Scientist: The target is a bacterial DUF4258 domain-containing protein, and the binder is a nanobody of 117 residues.
Target: MPVAASYLFEVSTPLGFLVRTTASYWALIEEKHPEIAGQQVEVQTCLRSPEQIRQSKQESTVYLFYRSRPPYHLCVIVKRLNDTGFVITCYVTDKIKEGDKIWPTSE
Starting nanobody: QVQLQESGGGLVEAGGSLRLSCLGSGLFSSLIDLGWFRQAPGKEREFVASILSVGGSTNYADSVKGRFTISRDNAKNTVYLQMSSLKPEDTAVYYCAGGAPDEEVVWGQGTQVTVSS

Predicted structure:
């Protein structure tokens, strides 16, 4: 039983892996982005039910999850490590950054 | 286990410059989000600047934007904060902090910056 961290949340994503964060890491995100404070549910929803997911061209293990928050977007940035991922940061933005859209898939 | 140690603080006149360094030991490469925070006497700790491990994406508090620059040298396991156009309001203890997957956030012990008028 690892005792290094207690997870604040773990959620499934459409990419088939779980994404998690710890309470201390989430507190760091809230300090960086005060507009995210108190918005854990919205972040979890963005991870479970994004409108699109883009893969970073600079780092293939980095994914950007977007969900509309009119007139803006909620962006949750995730780093994947094999079968799990973790939240790097999140913020509200009016822009969808460059990257390759990988979800929804084109059938 | 990662440990962070700040250096470069000191006394500087308003309008002056300082460069803070944050040296990491242990698994420094496991830190994905590194940043600087500061706390002035009697105030809450506040965010200053951060840099992601990948892509070099940076973020700054509005109060320091245009005056402070964060950078990272992975070969030296070091994060820097270049401060310029310093103001007395920048007087604080500056802390380096880093986040890693499945671990608690790591904090340094802090370095004092004092800006005299």
């Amino acid at each position: 039983m690892p005792v290094a961290a207690s997870y604040l949340f773990e959620v499934s994503t459409p990419l088939g892996f779980l994404v998690r964060t710890t309470a201390s890491y989430w507190a760091l995100i809230e300090e960086k982005h005060p507009e995210i404070a108190g918005q854990q549910v919205e972040v979890q929803t963005c991870l479970r039910s994004p409108e699109q997911i883009r893969q970073s061209k600079q780092e293939s293990t980095v994914y950007l999850f977007y969900r509309s928050r009119p007139p803006y977007h909620l962006c949750v940035i995730v780093k994947r490590l094999n079968d799990t991922g973790f939240v790097i940061t999140c913020y509200v933005t009016d822009k969808i950054k460059e990257g390759d859209k990988i979800w929804p898939t084109s059938e | 286990q990662v440990q962070l140690q700040e250096s470069g603080g000191g006394l500087v006149e308003a309008g002056g410059s300082l460069r803070l360094s944050c040296l990491g030991s242990g698994l420094f490469s496991s830190l994905i989000d590194l940043g600087w925070f500061r706390q002035a006497p009697g105030k809450e700790r506040e965010f200053v600047a951060s840099i992601l491990s990948v892509g070099g994406s940076t973020n700054y508090a509005d109060s320091v934007k245009g005056r402070f620059t964060i950078s990272r040298d992975n070969a030296k396991n070091t994060v820097y904060l270049q401060m310029s156009s310093l103001k007395p309001e920048d007087t604080a203890v500056y802390y380096c902090a880093g986040g890693a997957p499945d671990e608690e956030v790591v904090w340094g012990q802090g370095t004092q910056v004092t800006v005299s008028s």
How does the starting design sit?

Colleague: Its three CDRs and part of its framework lie across a target surface made of a helix, neighbouring strands and some loops. The binder's D33, in CDR1, forms a salt bridge with the target's K32, and its framework R45 forms one with the target's E31. In CDR3, D102 pairs with the target's R20 and hydrogen-bonds to its Y7, while V105 makes a backbone hydrogen bond to the target's S24. Greasy contacts fill in around these: the binder's I32 and P101 against the target's F86, and its F37 and W107 against L28.

Scientist: How far can we trust this?

Colleague: The poses and the verdicts on binding are all computed, and no experiment stands behind them. Numbering runs sequentially along each chain, so it won't match the usual antibody schemes.

Scientist: Start with CDR2. If we make G to H at position 55, do we lose affinity?

Colleague: No, predicted affinity is kept, and the starting design remains the incumbent. G55 only grazes the target's Q58. H55 does the same and comes near K97, while the neighbouring V54 loses its contact with the target's E59. The larger side chain finds no firm partner, which may be why little changes.

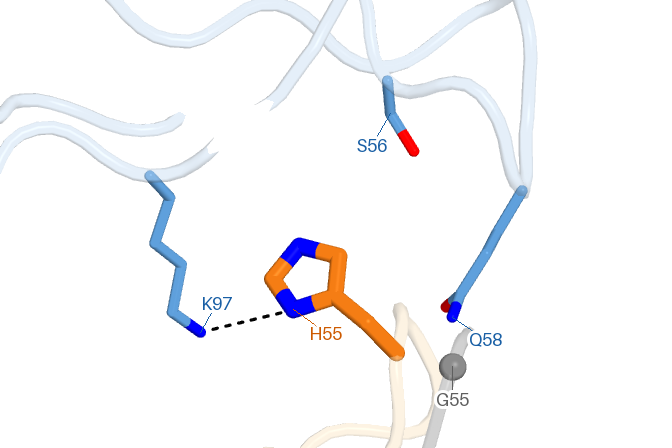
Close-up of G to H at position 55, with the old side chain in gray, the new one in orange and the target's S56, Q58 and K97 in blue. These views use one predicted model apiece and draw its polar contacts as dashes; a bond that most other predictions lack is treated as absent in the text.

Scientist: Now CDR1. Is binding to the target worse or better with D to G at position 33?

Colleague: Worse, by prediction, so the incumbent stays. D33 has a salt bridge with the target's K32. Glycine has no side chain to replace it, and G33 isn't placed reliably in the model. Losing a negative charge opposite a lysine probably accounts for the drop.

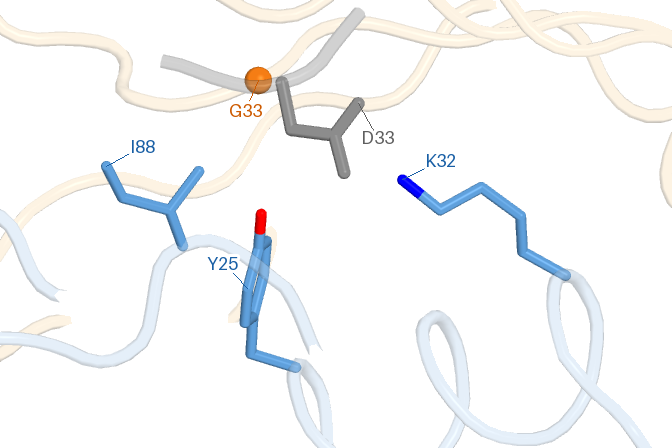
Close-up of D to G at position 33, with the target's Y25, K32 and I88.

Scientist: Back in CDR2, is the V to T mutant at position 54 going to bind the target worse?

Colleague: No, about equally, according to the model, and the incumbent is unchanged. V54 rests against the target's E59, and T54 touches it only lightly. That contact seems to contribute little here.

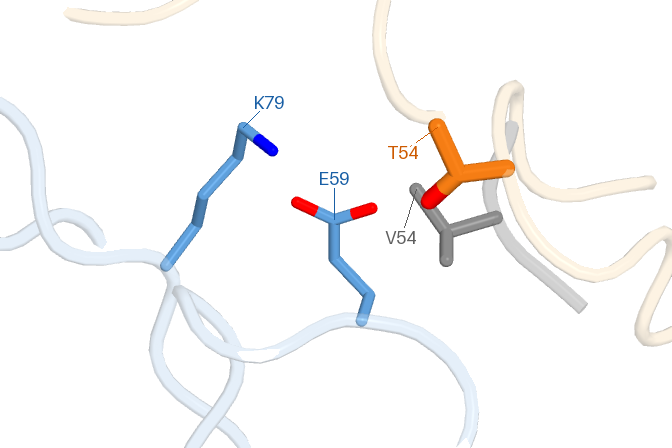
Close-up of V to T at position 54, with the target's E59 and K79.

Scientist: The next mutant has two replacements, L to M at position 34 in CDR1 and N to D at position 59 in CDR2. Is binding to the target preserved?

Colleague: Preserved and improved, by prediction, so this double mutant becomes the incumbent. Neither L34 nor M34 has a steady target contact. At position 59, both N and D lie at the edge of the target's K32 and H33, and the binder's S50 gains a hydrogen bond to K32. A negative charge near that lysine may help, but the two replacements came together, so the gain can't be assigned to either.

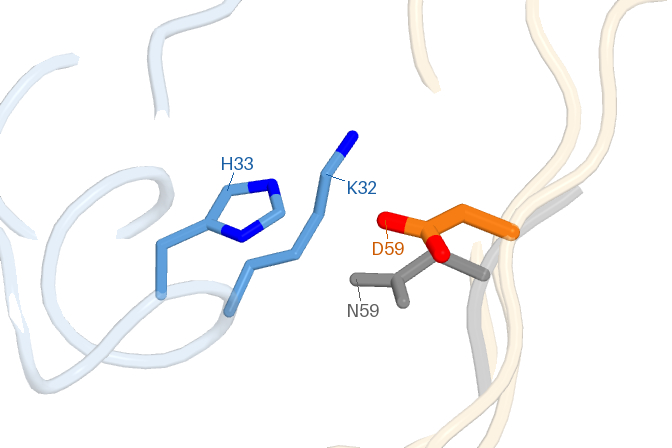
Close-up of N to D at position 59, with the target's K32 and H33.

Scientist: On that background, does G to L at position 55 reduce binding to the target?

Colleague: No, it's predicted to increase it, and L55 is carried forward. Where G55 only brushed the target's Q58, L55 rests against V62. Pairing two greasy side chains is a likely reason for the gain.

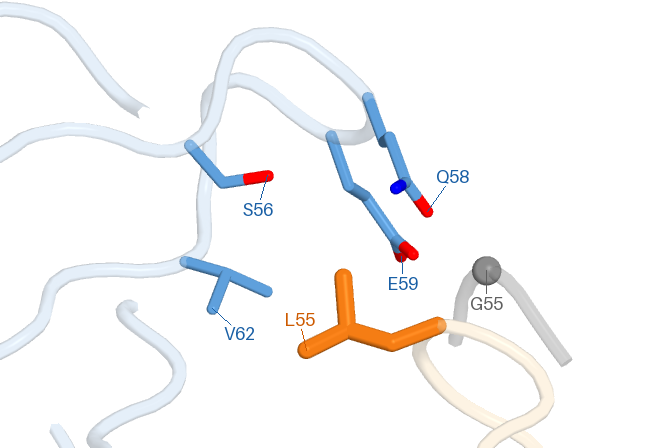
Close-up of G to L at position 55, with the target's S56, Q58, E59 and V62.

Scientist: Will the target be bound less tightly after V to F at position 54?

Colleague: Yes, less tightly, the model says, so the incumbent keeps V54. In this background V54 touches the target's E59, V62 and K79. F54 keeps all three and adds I88, so the contacts don't explain the loss.

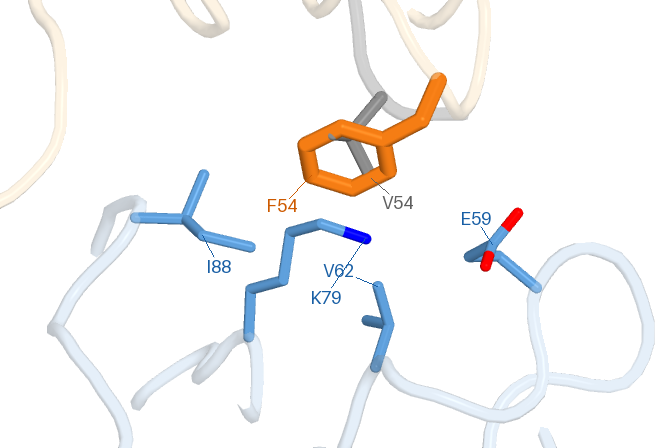
Close-up of V to F at position 54, with the target's E59, V62, K79 and I88.

Scientist: Over to CDR3. If we make P to Y at position 101, do we lose affinity?

Colleague: Yes, predicted affinity falls, and P101 stays in the incumbent. P101 sits on the target's F86. Y101 still does, and it reaches K79 and L81 as well, while the binder's V105 picks up Y25. More contact comes with a worse prediction, and nothing in the contact pattern says why.

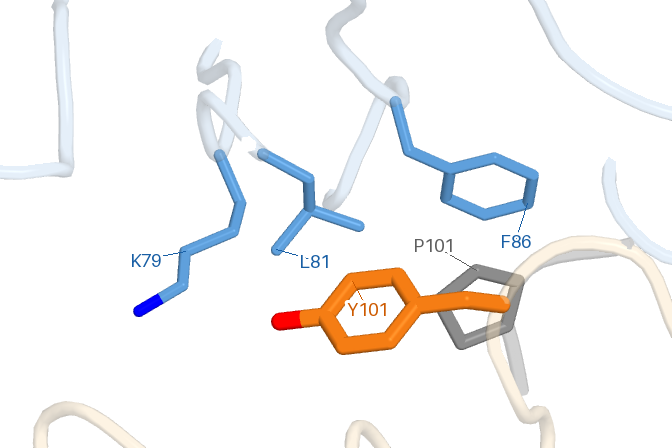
Close-up of P to Y at position 101, with the target's K79, L81 and F86.

Scientist: And a smaller side chain there: is binding worse or better with P to T at position 101?

Colleague: Worse again, by prediction, with the incumbent unchanged. T101 holds on to the target's F86 and adds L81, but the binder's I32 loses its contact with I88. That lost greasy contact may be part of the cost.

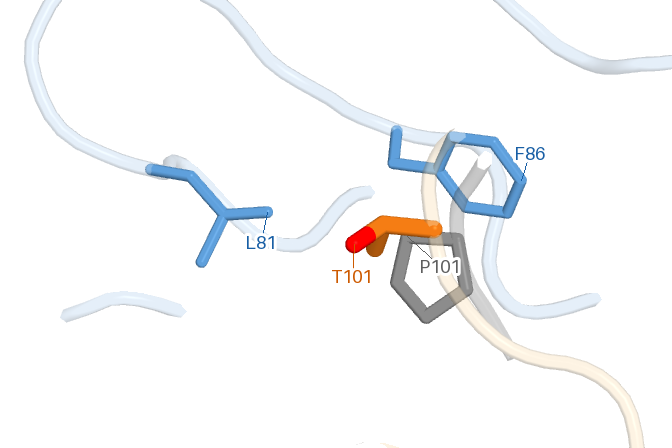
Close-up of P to T at position 101, with the target's L81 and F86.

Scientist: Next, a pair: L to F at position 55 in CDR2 with A to L at position 100 in CDR3. Is that mutant going to bind the target worse?

Colleague: Yes, worse, on the computed ranking, so the incumbent holds. F55 keeps the target's V62 and adds S56 and Q58. At position 100, A and L alike make only slight contact with Y25. The contacts don't account for the drop, and the pair doesn't show which replacement is responsible.

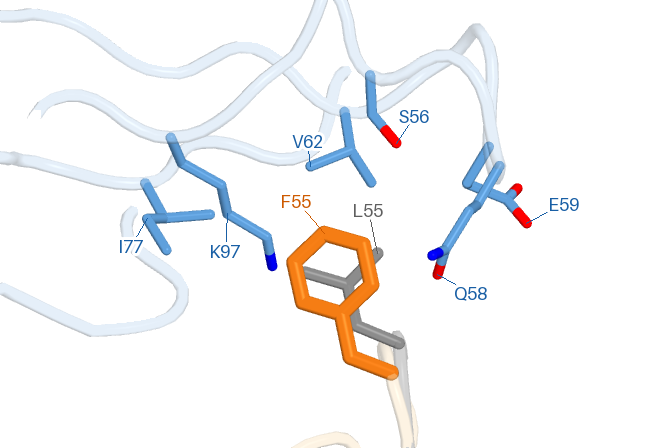
Close-up of L to F at position 55, with the target's S56, Q58, E59, V62, I77 and K97.

Scientist: Is binding to the target preserved in the E to P mutant at position 103, also in CDR3?

Colleague: No, it's predicted to be reduced, and E103 stays. E103 lies lightly against the target's A5, T22 and S24. P103 gains a backbone hydrogen bond to T22 and contacts with Y25 and F86. In exchange, the binder's D102 loses its packing against Y7, and V105 loses its backbone hydrogen bond to S24. Those losses next door plausibly outweigh the gains.

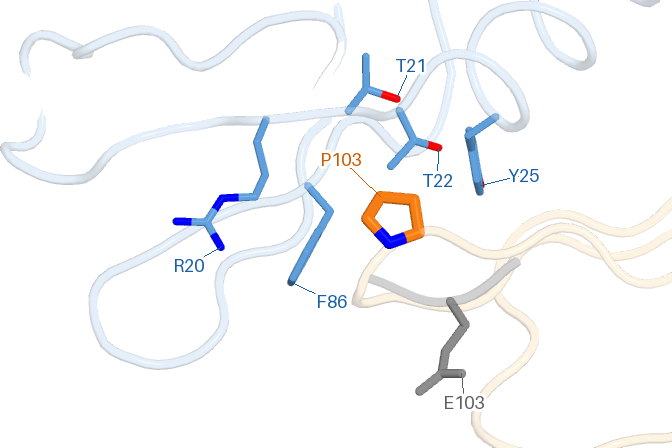
Close-up of E to P at position 103, the old binder laid onto the new pose, with the target's R20, T21, T22, Y25 and F86.

Scientist: Does G to S at position 99, near the start of CDR3, reduce binding to the target?

Colleague: Yes, and by a large margin in the predictions, so the incumbent keeps its glycine. G99 is only marginally in touch with the target's Y25 and L28, whereas S99 sits firmly against Y25. No listed contact is lost, so the size of the drop goes unexplained.

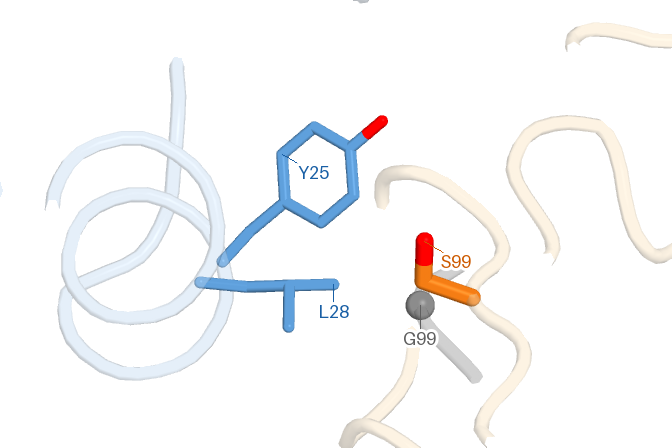
Close-up of G to S at position 99, with the target's Y25 and L28.

Scientist: Will the target be bound less tightly after V to L at position 105?

Colleague: Yes, far less tightly, by prediction, and V105 remains. Both side chains rest on the target's S24 and L28, but with L105 the backbone hydrogen bond to S24 is gone. Losing it is the likeliest reason visible in the contacts.

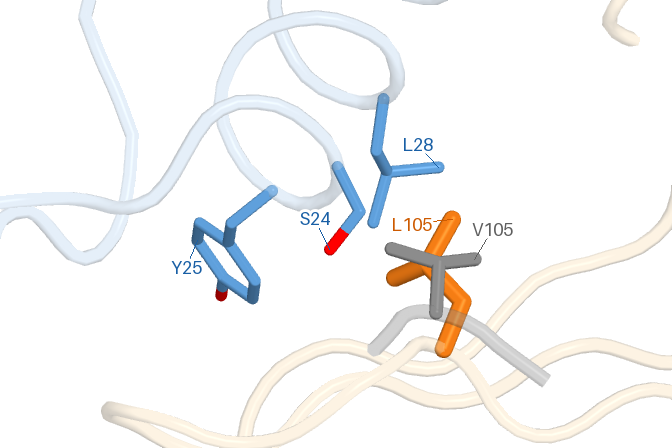
Close-up of V to L at position 105, with the target's S24, Y25 and L28.

Scientist: If we make D to N at position 102, do we lose affinity?

Colleague: Yes, the model expects a loss, so the incumbent keeps D102. N102 retains the hydrogen bond to the target's Y7 but not the salt bridge with R20. Asparagine is close in size to aspartate but uncharged, which points to the charge as what matters.

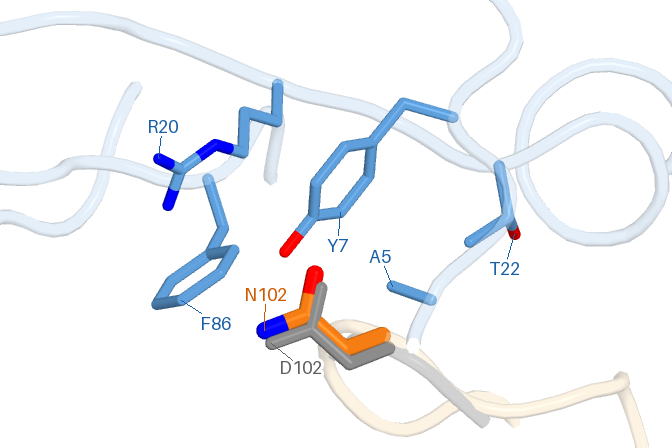
Close-up of D to N at position 102, with the target's A5, Y7, R20, T22 and F86.

Scientist: Then keep the charge there: D to E at position 102, together with D to A at position 33. Is binding worse or better?

Colleague: Worse, by prediction, and the incumbent stands. E102 keeps both the salt bridge with the target's R20 and the hydrogen bond to Y7. A33 loses the salt bridge with K32 and touches Y25 instead. The missing charge at position 33 is a reasonable suspect, as with glycine there, but this mutant doesn't separate the two replacements.

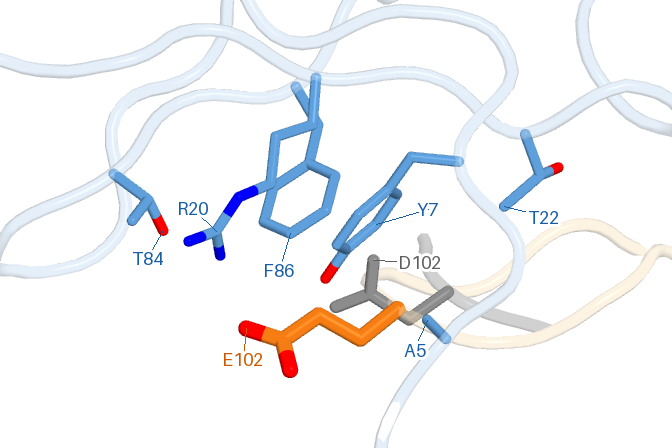
Close-up of D to E at position 102, with the target's A5, Y7, R20, T22, T84 and F86.

Scientist: Back to position 105. Is the V to S mutant going to bind the target worse?

Colleague: No, better, the predictions say, and S105 joins the incumbent. The backbone hydrogen bond to the target's S24 survives, and the serine side chain adds another to the backbone of S24. Contact with L28 goes, as does D102's packing on Y7, while the binder's L55 gains a backbone hydrogen bond to Q58. The extra polar bond at S24 probably helps.

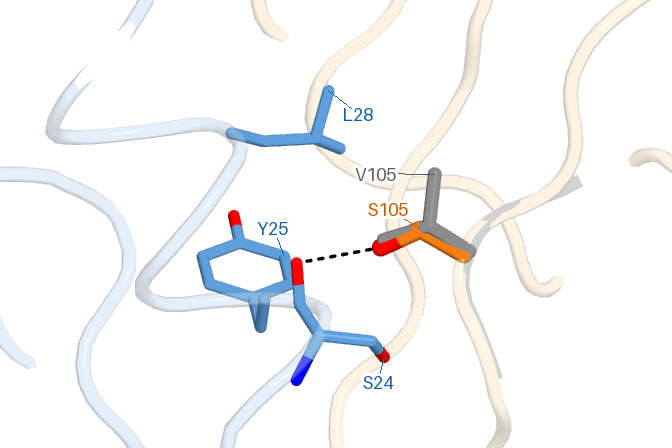
Close-up of V to S at position 105, with the target's S24, Y25 and L28.

Scientist: One more at position 54: is binding to the target preserved with V to Y?

Colleague: Yes, essentially preserved, by prediction, so the incumbent doesn't change. V54 now touches the target's K79 and I88; Y54 keeps K79 and swaps I88 for F86. The binder's D33 gains contact with Y25, and its S50 loses packing on K32. These small trades may roughly cancel.

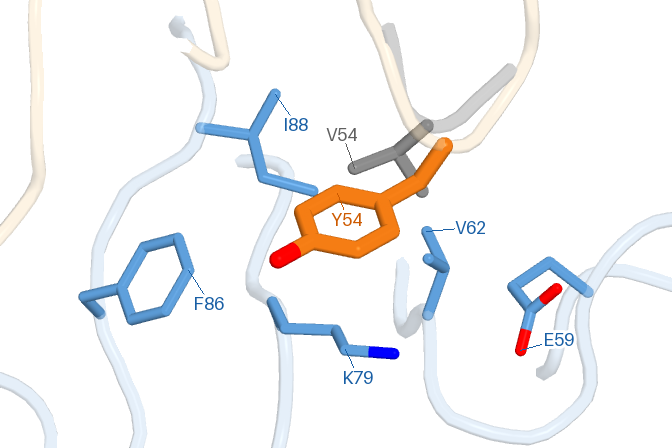
Close-up of V to Y at position 54, with the target's E59, V62, K79, F86 and I88.

Scientist: So which design finishes as the best?

Colleague: The one carrying M34, L55, D59 and S105. It's predicted to bind far better than the starting design, though confidence in its modelled interface is only moderate.
Final nanobody: QVQLQESGGGLVEAGGSLRLSCLGSGLFSSLIDMGWFRQAPGKEREFVASILSVLGSTDYADSVKGRFTISRDNAKNTVYLQMSSLKPEDTAVYYCAGGAPDEESVWGQGTQVTVSS

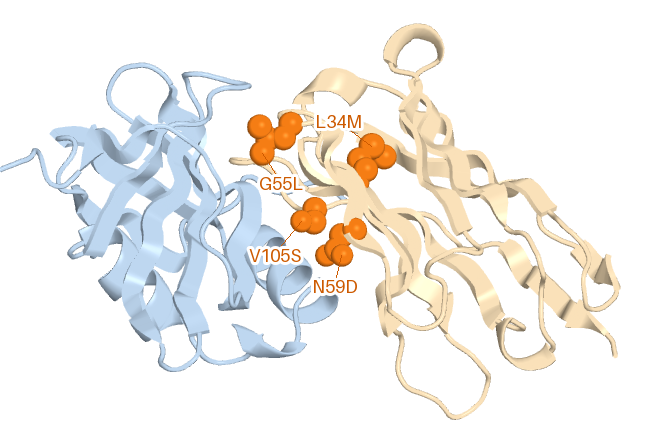
The whole final complex, target in pale blue and binder in pale orange, with the side chains that differ from the start as orange spheres.

Scientist: What does this target want from a binder?

Colleague: The predictions favor negative charge opposite its basic residues. Keep aspartate at position 33 for K32 and at position 102 for R20. Glutamate at 102 keeps that salt bridge, but it was only tried alongside the loss of D33. Aspartate at 59 is promising, though it arrived with M34.

Position 105 favors a small polar side chain that bonds to S24 while the backbone bond there stays intact; leucine is one to avoid. Position 55 favors leucine against V62. Histidine brought no gain over glycine, and phenylalanine remains doubtful because it was tested only alongside L100.

Position 54 is more tolerant: threonine and tyrosine roughly match valine, but phenylalanine doesn't. Keep proline at 101 against F86 and glycine at 99, and avoid proline at 103. Above all, don't just count contacts: several mutants touch more of the target and are still predicted to bind it worse.